Antibody Fv designs against a ribonuclease P protein

A leucine ends the chain of the ribonuclease P protein component from Oscillospiraceae, the target here. The site takes in that leucine, the charged tail and helix preceding it, and a short neighbouring segment. All structures and binding effects below are computed, and none is measured.

Target sequence: MRNRRTPKGHRYVVFLSIGGFFLKGTIKLNKEFRYAYNRGKKVVTDRIVMHYNKNRTPVTKYGITVSTVIGKAHMRNRIKRLIREAYKDEKKLIKPGYNIIFVARSKCAFSSLKDIKSSMNECLLKAELKESML

Starting Fv: VH: QVQLKESGPGLVAPSQSLSITCTVSGFPLTDGRVHWVRQPPGKGLEWLGVINYSGKTGYNSALMSRLSINRDNSKSQVFLKLNSLQTDDTAIYYCARTGSGYSRRFKYWGQGTLVTVSA VL: DIQMTQSPASLSASVGETVTITCRASENILFLLAWYQHKQGKSPQLLVYNANNLAEGVPSRFSGSGSGTQFSLKINSLQPEDFGSYYCQHTYNLPLTFGGGTKLEIK

Backbone model:
């Protein structure tokens, strides 16, 4: 695991899936995370902040960041699982060719899957990254 | 350089059917959605329906029994058909579309075509 | 179906005045609301999308605000070219619906 600082100087851990089952289409390089934070656009909601940028490939990739300030390891892993689960439901409607990073906020520690899905949907709609029914 | 142009009959008798063609240029028809909107004289804008890139449609609830929307991708055309015309179907008919399949705003509009339903 | 209630239906104002038009949705539509200007003999023109984003080429004297069920379009320092009709439209789900319109006339 690698430690990083937020814009406010807080330490955080970039979670990479290790061992067992790992989904294709995740961001794997630290430079891709840094680029999204420094040059990407963002949408802020109560539970998550979404950073995003074009990646010049036909495939959208995602990453999850949960700061060590939010809680103990098992709580951070629960938050990561909830964000992954929320993303599964949105995945097929998301515009291709983007790197997307979901940064958990402290409210995630007390959030249901439904709450996280709602925040993720708001982020995707504001960024115009979700396919329109219109 | 995106352009939409409606072509319609002008004058149609009651009980007949209305057919209007929207020709789209400057954009592949497969990249977005085409909507239909009308404005009766002295009244507001009324959304009629939409067809997406795969041919799926959605319709105004009040008109859905009389409306159909079809497309021909090879000609870059979308067709509106309204059956069993009444005089209150007199309106300017517009086609419109978004800039992309991820946008929820009508950025591009045709100039409109007047259809008068009169005996 | 989501109903859009727009007010006022008609408004008279002088060049240089500031006016506000309101729109209420019968259900929560988040921020998914657009504003259009429609002048007689012309096609409708997009002014604002997603409640508060100004469309390309629209003067900064136009602004939108609101979320949920309550929305407003504000026009500061009216110009002669601003007279015409204005419509809100939700973009939340199908079917789409327009507000009833506001006719803005020169006093």
């Amino acid at each position: 695991m690698r430690n990083r600082r937020t814009p406010k100087g807080h330490r955080y851990v970039v979670f990479l899936s290790i061992g067992g089952f790992f989904l294709k289409g995740t961001i794997k390089l630290n430079k891709e995370f840094r680029y999204a934070y420094n040059r990407g656009k963002k949408v802020v909601t109560d539970r998550i902040v979404m950073h995003y940028n074009k990646n010049r490939t036909p495939v959208t990739k995602y990453g999850i960041t949960v700061s060590t300030v939010i809680g103990k390891a098992h709580m951070r892993n629960r938050i990561k699982r909830l964000i992954r689960e929320a993303y599964k439901d949105e995945k097929k409607l998301i515009k291709p060719g983007y790197n997307i990073i979901f940064v958990a906020r402290s409210k995630c520690a007390f959030s249901s899957l439904k709450d996280i899905k709602s925040s993720m949907n708001e982020c995707l709609l504001k960024a115009e990254l979700k396919e329109s029914m219109l | 350089q995106v352009q939409l142009k409606e072509s319609g009959p002008g004058l149609v008798a009651p009980s007949q059917s209305l057919s209007i063609t929207c020709t789209v240029s400057g954009f592949p028809l497969t990249d977005g959605r085409v909507h239909w909107v009308r404005q009766p004289p002295g009244k507001g804008l009324e959304w009629l329906g939409v067809i997406n890139y795969s041919g799926k449609t959605g319709y105004n609830s009040a008109l859905m029994s009389r409306l159909s929307i079809n497309r021909d991708n090879s000609k870059s055309q979308v067709f509106l058909k309204l059956n069993s015309l009444q005089t209150d179907d007199t309106a300017i008919y517009y086609c419109a579309r978004t800039g992309s399949g991820y946008s929820r705003r009508f950025k591009y509009w045709g100039q409109g075509t007047l259809v008068t339903v009169s005996a | 179906d989501i109903q859009m209630t727009q007010s006022p239906a008609s408004l008279s104002a002088s060049v240089g005045e500031t006016v506000t038009i309101t729109c209420r949705a019968s259900e929560n539509i988040l921020f998914l609301l657009a504003w259009y200007q429609h002048k007689q003999g012309k096609s409708p023109q997009l002014l604002v999308y997603n409640a508060n984003n100004l469309a390309e080429g629209v003067p900064s004297r136009f602004s939108g605000s609101g979320s949920g069920t309550q929305f407003s379009l504000k026009i500061n320092s009216l110009q002669p070219e601003d007279f015409g009709s204005y419509y809100c439209q939700h973009t939340y789900n199908l079917p789409l619906t327009f507000g009833g319109g506001t006719k803005l006339e020169i006093k």

Numbering is sequential along each chain and follows no antibody scheme. Binder residues are marked VH or VL, and unmarked residues are the target's. Each design is built on, and compared with, the incumbent: the best design so far, initially the starting Fv.

Design 1. After VH G101R + S103P, the binder is predicted to hold the target far more loosely than the incumbent does. In CDR-H3, VH Gly101 forms a backbone-to-backbone hydrogen bond with Ser132, while VH Ser103 grazes Glu128 and Ser132. The variant has no reliable pose. Proline may distort the loop, but the swaps are not tested separately.

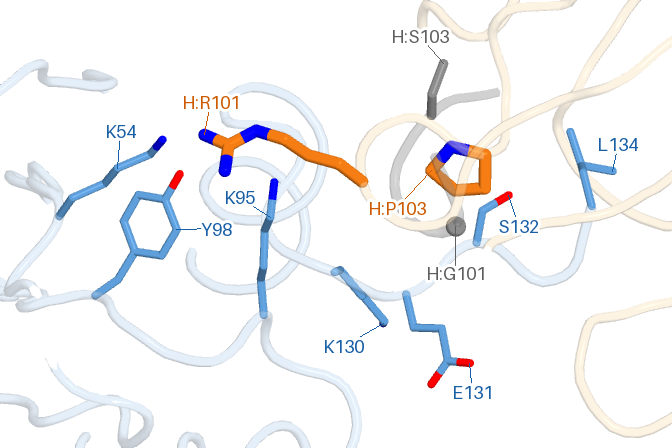
VH G101R + S103P overlaid on the earlier pose near Lys130, Glu131 and Ser132, with old side chains gray, new ones orange and target residues blue. Only one of the repeated predictions is pictured each time, with dashes for its possible hydrogen bonds; the description keeps to bonds found in a majority of the models.

Design 2. With VH H35F + VL F31W, there is reason to expect much weaker binding. Neither residue at VH 35 makes steady contact, and VL Trp31 in CDR-L1 covers Glu122, Leu125 and Lys126 as phenylalanine does. VL Leu96 gains Met133, but hydrogen bonds from VH Arg33 to the Leu134 backbone and from VH Gly101 to Ser132 disappear. The larger rings may shift the fit.

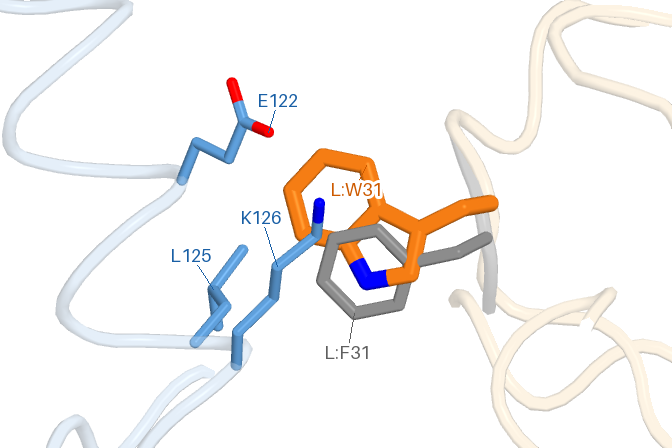
VL F31W beside Glu122, Leu125 and Lys126.

Design 3. Introduced into this binder, VH Y102K + VL Y49N is a large predicted setback. VH Tyr102 lies against Lys95, Leu129, Lys130 and Glu131, while framework VL Tyr49 only brushes Glu128. No dependable pose emerges. A ring can rest on the hydrocarbon stems of lysines, whereas another lysine may be repelled by them.

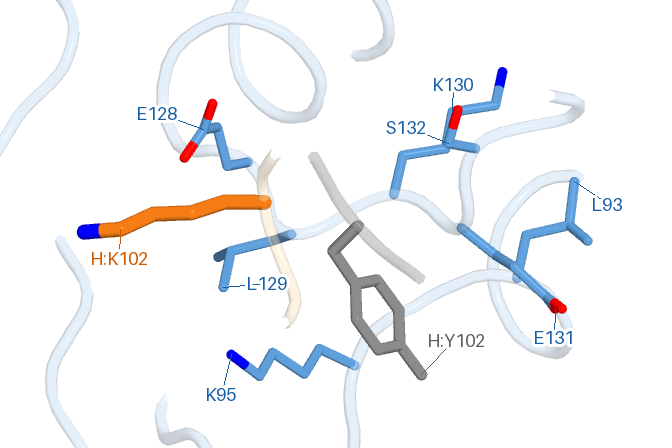
VH Y102K overlaid on the earlier pose among Lys95, Leu129, Lys130 and Glu131.

Design 4. VH Y102L + VL Y49W weakens binding in the model. VH Leu102 keeps the tyrosine's partners and adds Glu128, which VL Trp49 still only brushes. However, the hydrogen bonds from VH Arg33 to Leu134 and from VH Gly101 to Ser132 are lost. Touching the same residues may not be enough to keep the tail aligned.

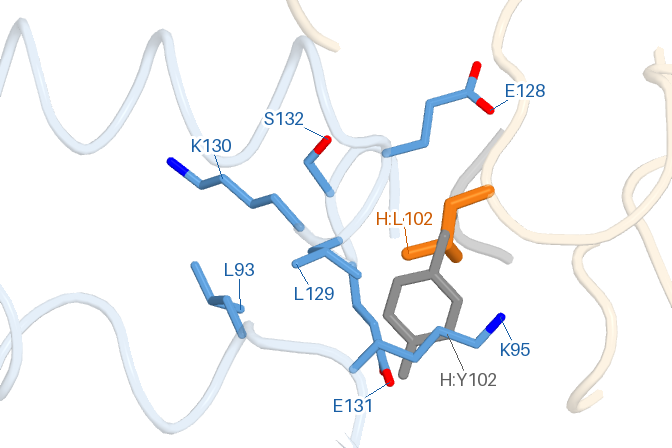
VH Y102L with Lys95 and Glu128 through Ser132.

Design 5. After VH G101R + VL L96A, the binder is expected to grip more tightly, and this becomes the incumbent. VH Arg101 preserves the backbone bond to Ser132 and puts a positive charge near Glu131, against which VH Tyr53 now packs. VL 96 has no steady contact before or after. Arginine's fit here casts suspicion on the proline of design 1, though VL L96A may also matter.

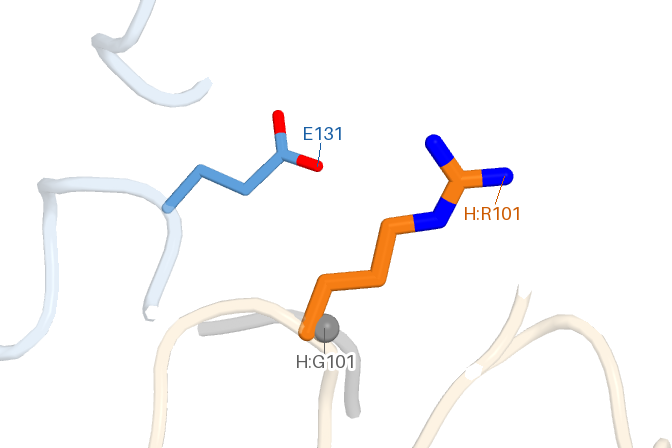
VH G101R next to Glu131.

Design 6. With VH R101Q + Y102I and VL Y49L + L94V, binding is expected to be much weaker. The swaps remove the charge at VH 101, the ring against Lys95, Lys130 and Glu131, and the ring near Glu128, and shorten VL Leu94, which packs on Leu134. Without a trustworthy pose, the loss cannot be traced to any one of them.

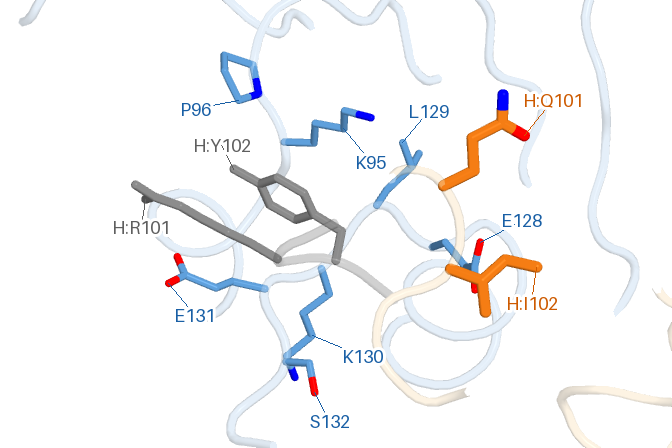
VH R101Q + Y102I overlaid on the earlier pose near Lys95, Lys130, Glu131 and Ser132.

Design 7. VH R33Q + R105Y is predicted to be roughly neutral, so the incumbent stays. In CDR-H1, VH Gln33 hydrogen-bonds to Ser132 but gives up arginine's hold on Leu134. VH Tyr105 trades a salt bridge with Glu128 for a hydrogen bond and packing. VL Thr91 loses Leu134, while VH Asn52 gains it, VH Arg104 reaches Met133 and VL Asn50 bonds to Glu128. Gains and losses seem to cancel.

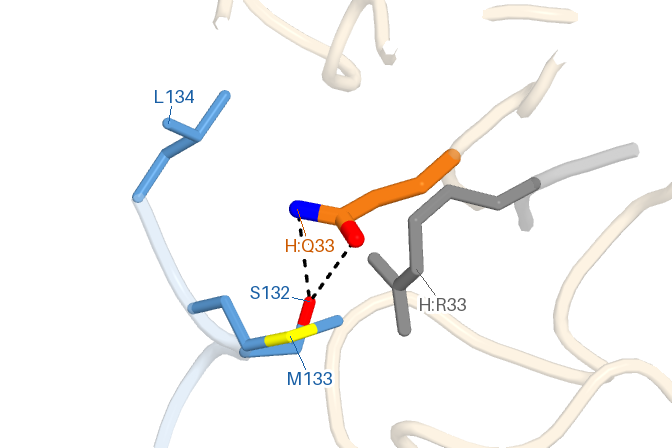
VH R33Q beside Ser132, Met133 and Leu134.

Design 8. VH Y53G + R104L + R105S with VL L94F lowers predicted affinity. VH Gly53 loses tyrosine's hydrogen bond and packing with Glu131, VH Ser105 loses the Glu128 salt bridge, and VH Leu104 leaves Leu134. VL Phe94 still packs on Leu134, but backbone bonds to that residue and Ser132 break. Removing partners of both glutamates plausibly costs more than new packing by VH Asn52 and VH Arg101 returns.

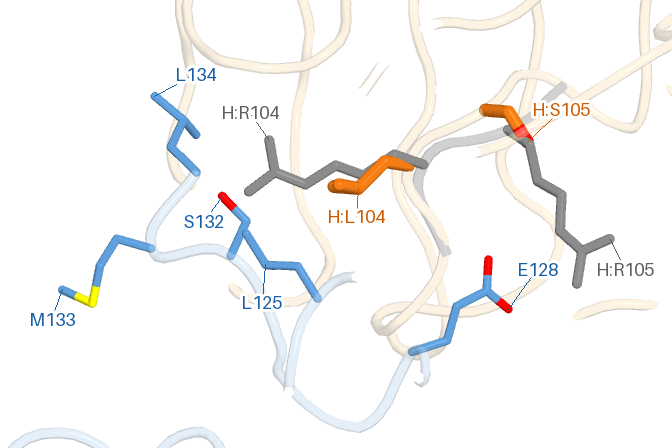
VH R104L + R105S with Leu125, Glu128, Ser132 and Leu134.

Design 9. After VH R33Y + VL F31Y, the modelled hold is looser. VH Tyr33 bonds to the Ser132 backbone and packs on Ser132 and Leu134, but lacks arginine's hydrogen bond to Leu134. VL Tyr31 keeps Glu122 and Lys126 but loses Leu125. Since design 7 tolerates losing that hydrogen bond, poorer coverage of the helix's nonpolar patch may be the cause.

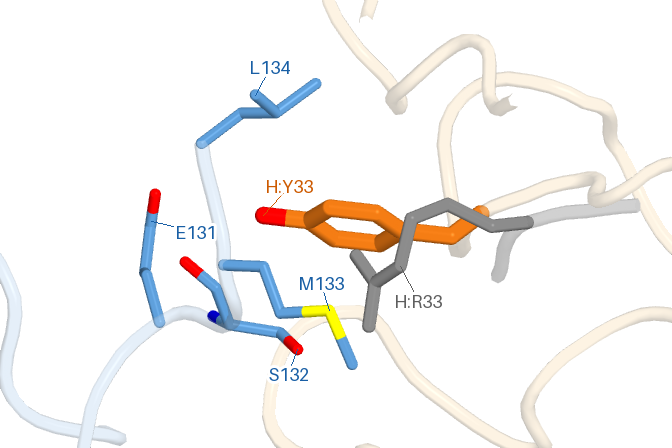
VH R33Y with Glu131 through Leu134.

Design 10. VH R105K + VL L94I is expected to make binding neither stronger nor weaker, and is not kept. VH Lys105 preserves the salt bridge to Glu128, and VL Ile94 in CDR-L3 packs on Met133 in place of Leu134. Both swaps conserve side-chain chemistry, which probably explains the even result.

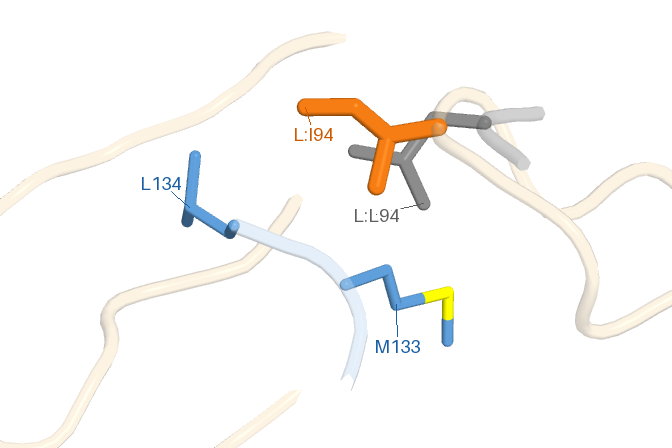
VL L94I beside Met133 and Leu134.

Design 11. Introduced together, VH S103T + VL L30I is a predicted improvement and becomes the incumbent. VH Thr103 packs on Glu128, where serine makes a hydrogen bond. VL Ile30 just reaches Leu125, whereas leucine has no steady contact. Branching close to the backbone may steady these loops, but the small contact changes explain little.

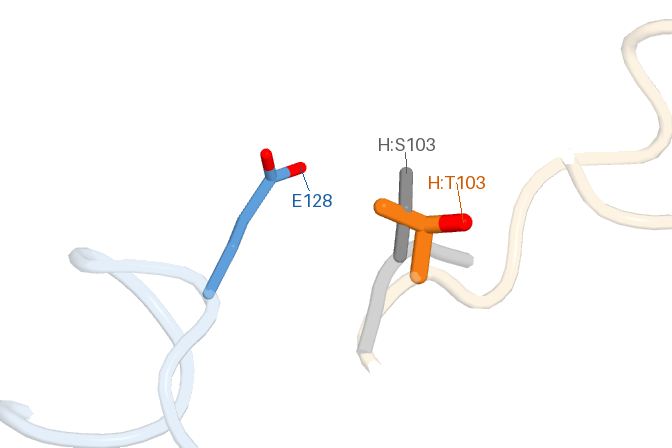
VH S103T against Glu128.

Design 12. VH R33Y + N52Y + Y102R with VL F31Q greatly weakens computed binding. VH Arg102 keeps the tyrosine's partners but brings like charge close to Lys95. VL Gln31 hydrogen-bonds to Lys126 while abandoning Glu122 and Leu125. VH Tyr33 loses Leu134, which VH Tyr52 now covers, and VH Tyr53 stops packing on Glu131. Repulsion and poorer helix coverage probably outweigh the contacts gained by VH Arg104 and VL Ile30.

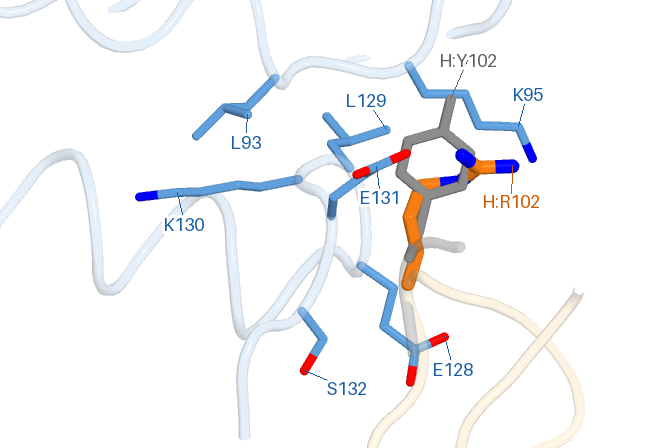
VH Y102R among Lys95, Lys130 and Glu131.

Design 13. After VH L29D + R33Q + G99P and VL Y92N, the binder is predicted to hold more tightly, and all four swaps carry forward. VH Gln33 again bonds to Ser132 and releases Leu134, which VH Val50 and VH Lys56 now pack against. VL Ile30 gains Glu122, and VL Asn92 newly grazes Met133. VH 29 and VH 99 have no steady contact before or after, although proline might stiffen CDR-H3. No single swap can be credited.

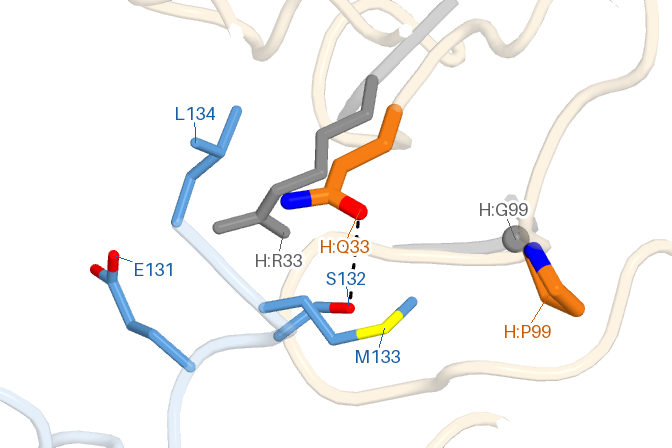
VH R33Q + G99P near Glu131 through Leu134.

Design 14. With VH Y102I and VL F31W + L32F + L94R, there is reason to expect far weaker binding. The swaps remove the ring beside Lys95, enlarge two residues near Leu125, and put a charge where VL Leu94 meets Met133 and Leu134. No credible pose results, so crowding and a poorly accommodated charge remain conjectures.

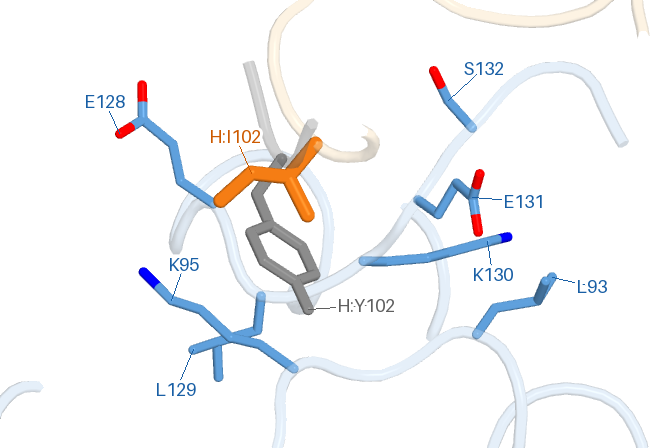
VH Y102I overlaid on the earlier pose beside Lys95, Lys130 and Glu131.

Design 13 is the best overall, with a confidently modelled interface and far better predicted binding than the start. It carries VH L29D + R33Q + G99P + G101R + S103T and VL L30I + Y92N + L96A.

Final Fv: VH: QVQLKESGPGLVAPSQSLSITCTVSGFPDTDGQVHWVRQPPGKGLEWLGVINYSGKTGYNSALMSRLSINRDNSKSQVFLKLNSLQTDDTAIYYCARTPSRYTRRFKYWGQGTLVTVSA VL: DIQMTQSPASLSASVGETVTITCRASENIIFLLAWYQHKQGKSPQLLVYNANNLAEGVPSRFSGSGSGTQFSLKINSLQPEDFGSYYCQHTNNLPATFGGGTKLEIK

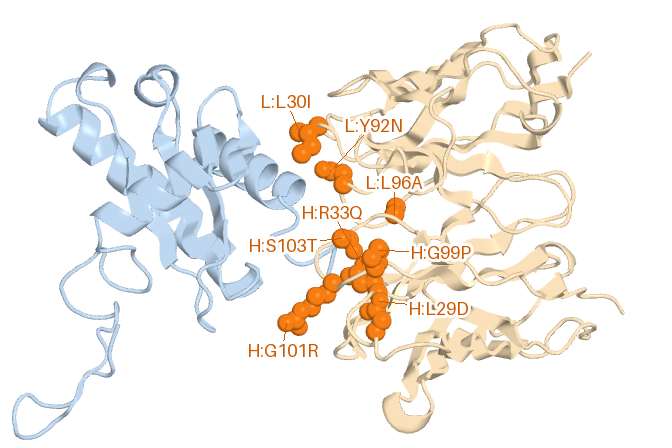
The final complex, with the target pale blue, the binder pale orange and side chains that differ from the start as orange spheres.

The predictions favor a binder that hydrogen-bonds to the target's tail and meets both its glutamates. In the best design, VH Gln33 and the CDR-H3 backbone hold Ser132, VH Arg101 forms a salt bridge with Glu131, and VH Arg105 forms one with Glu128, where VH Thr103 also packs. Lysine or tyrosine appears tolerable at VH 105. Met133 and Leu134 suit an aliphatic residue at VL 94, with VH Val50, Asn52 and Lys56 helping to enclose Leu134.

They also favor tyrosine at VH 102, against Lys95, Lys130 and Glu131, and phenylalanine at VL 31, across Glu122, Leu125 and Lys126. Every design replacing either ring fares worse, though always with other swaps present. They disfavor positive charge at VH 102, proline at VH 103, and trimming away the side chains that meet Glu128 and Glu131.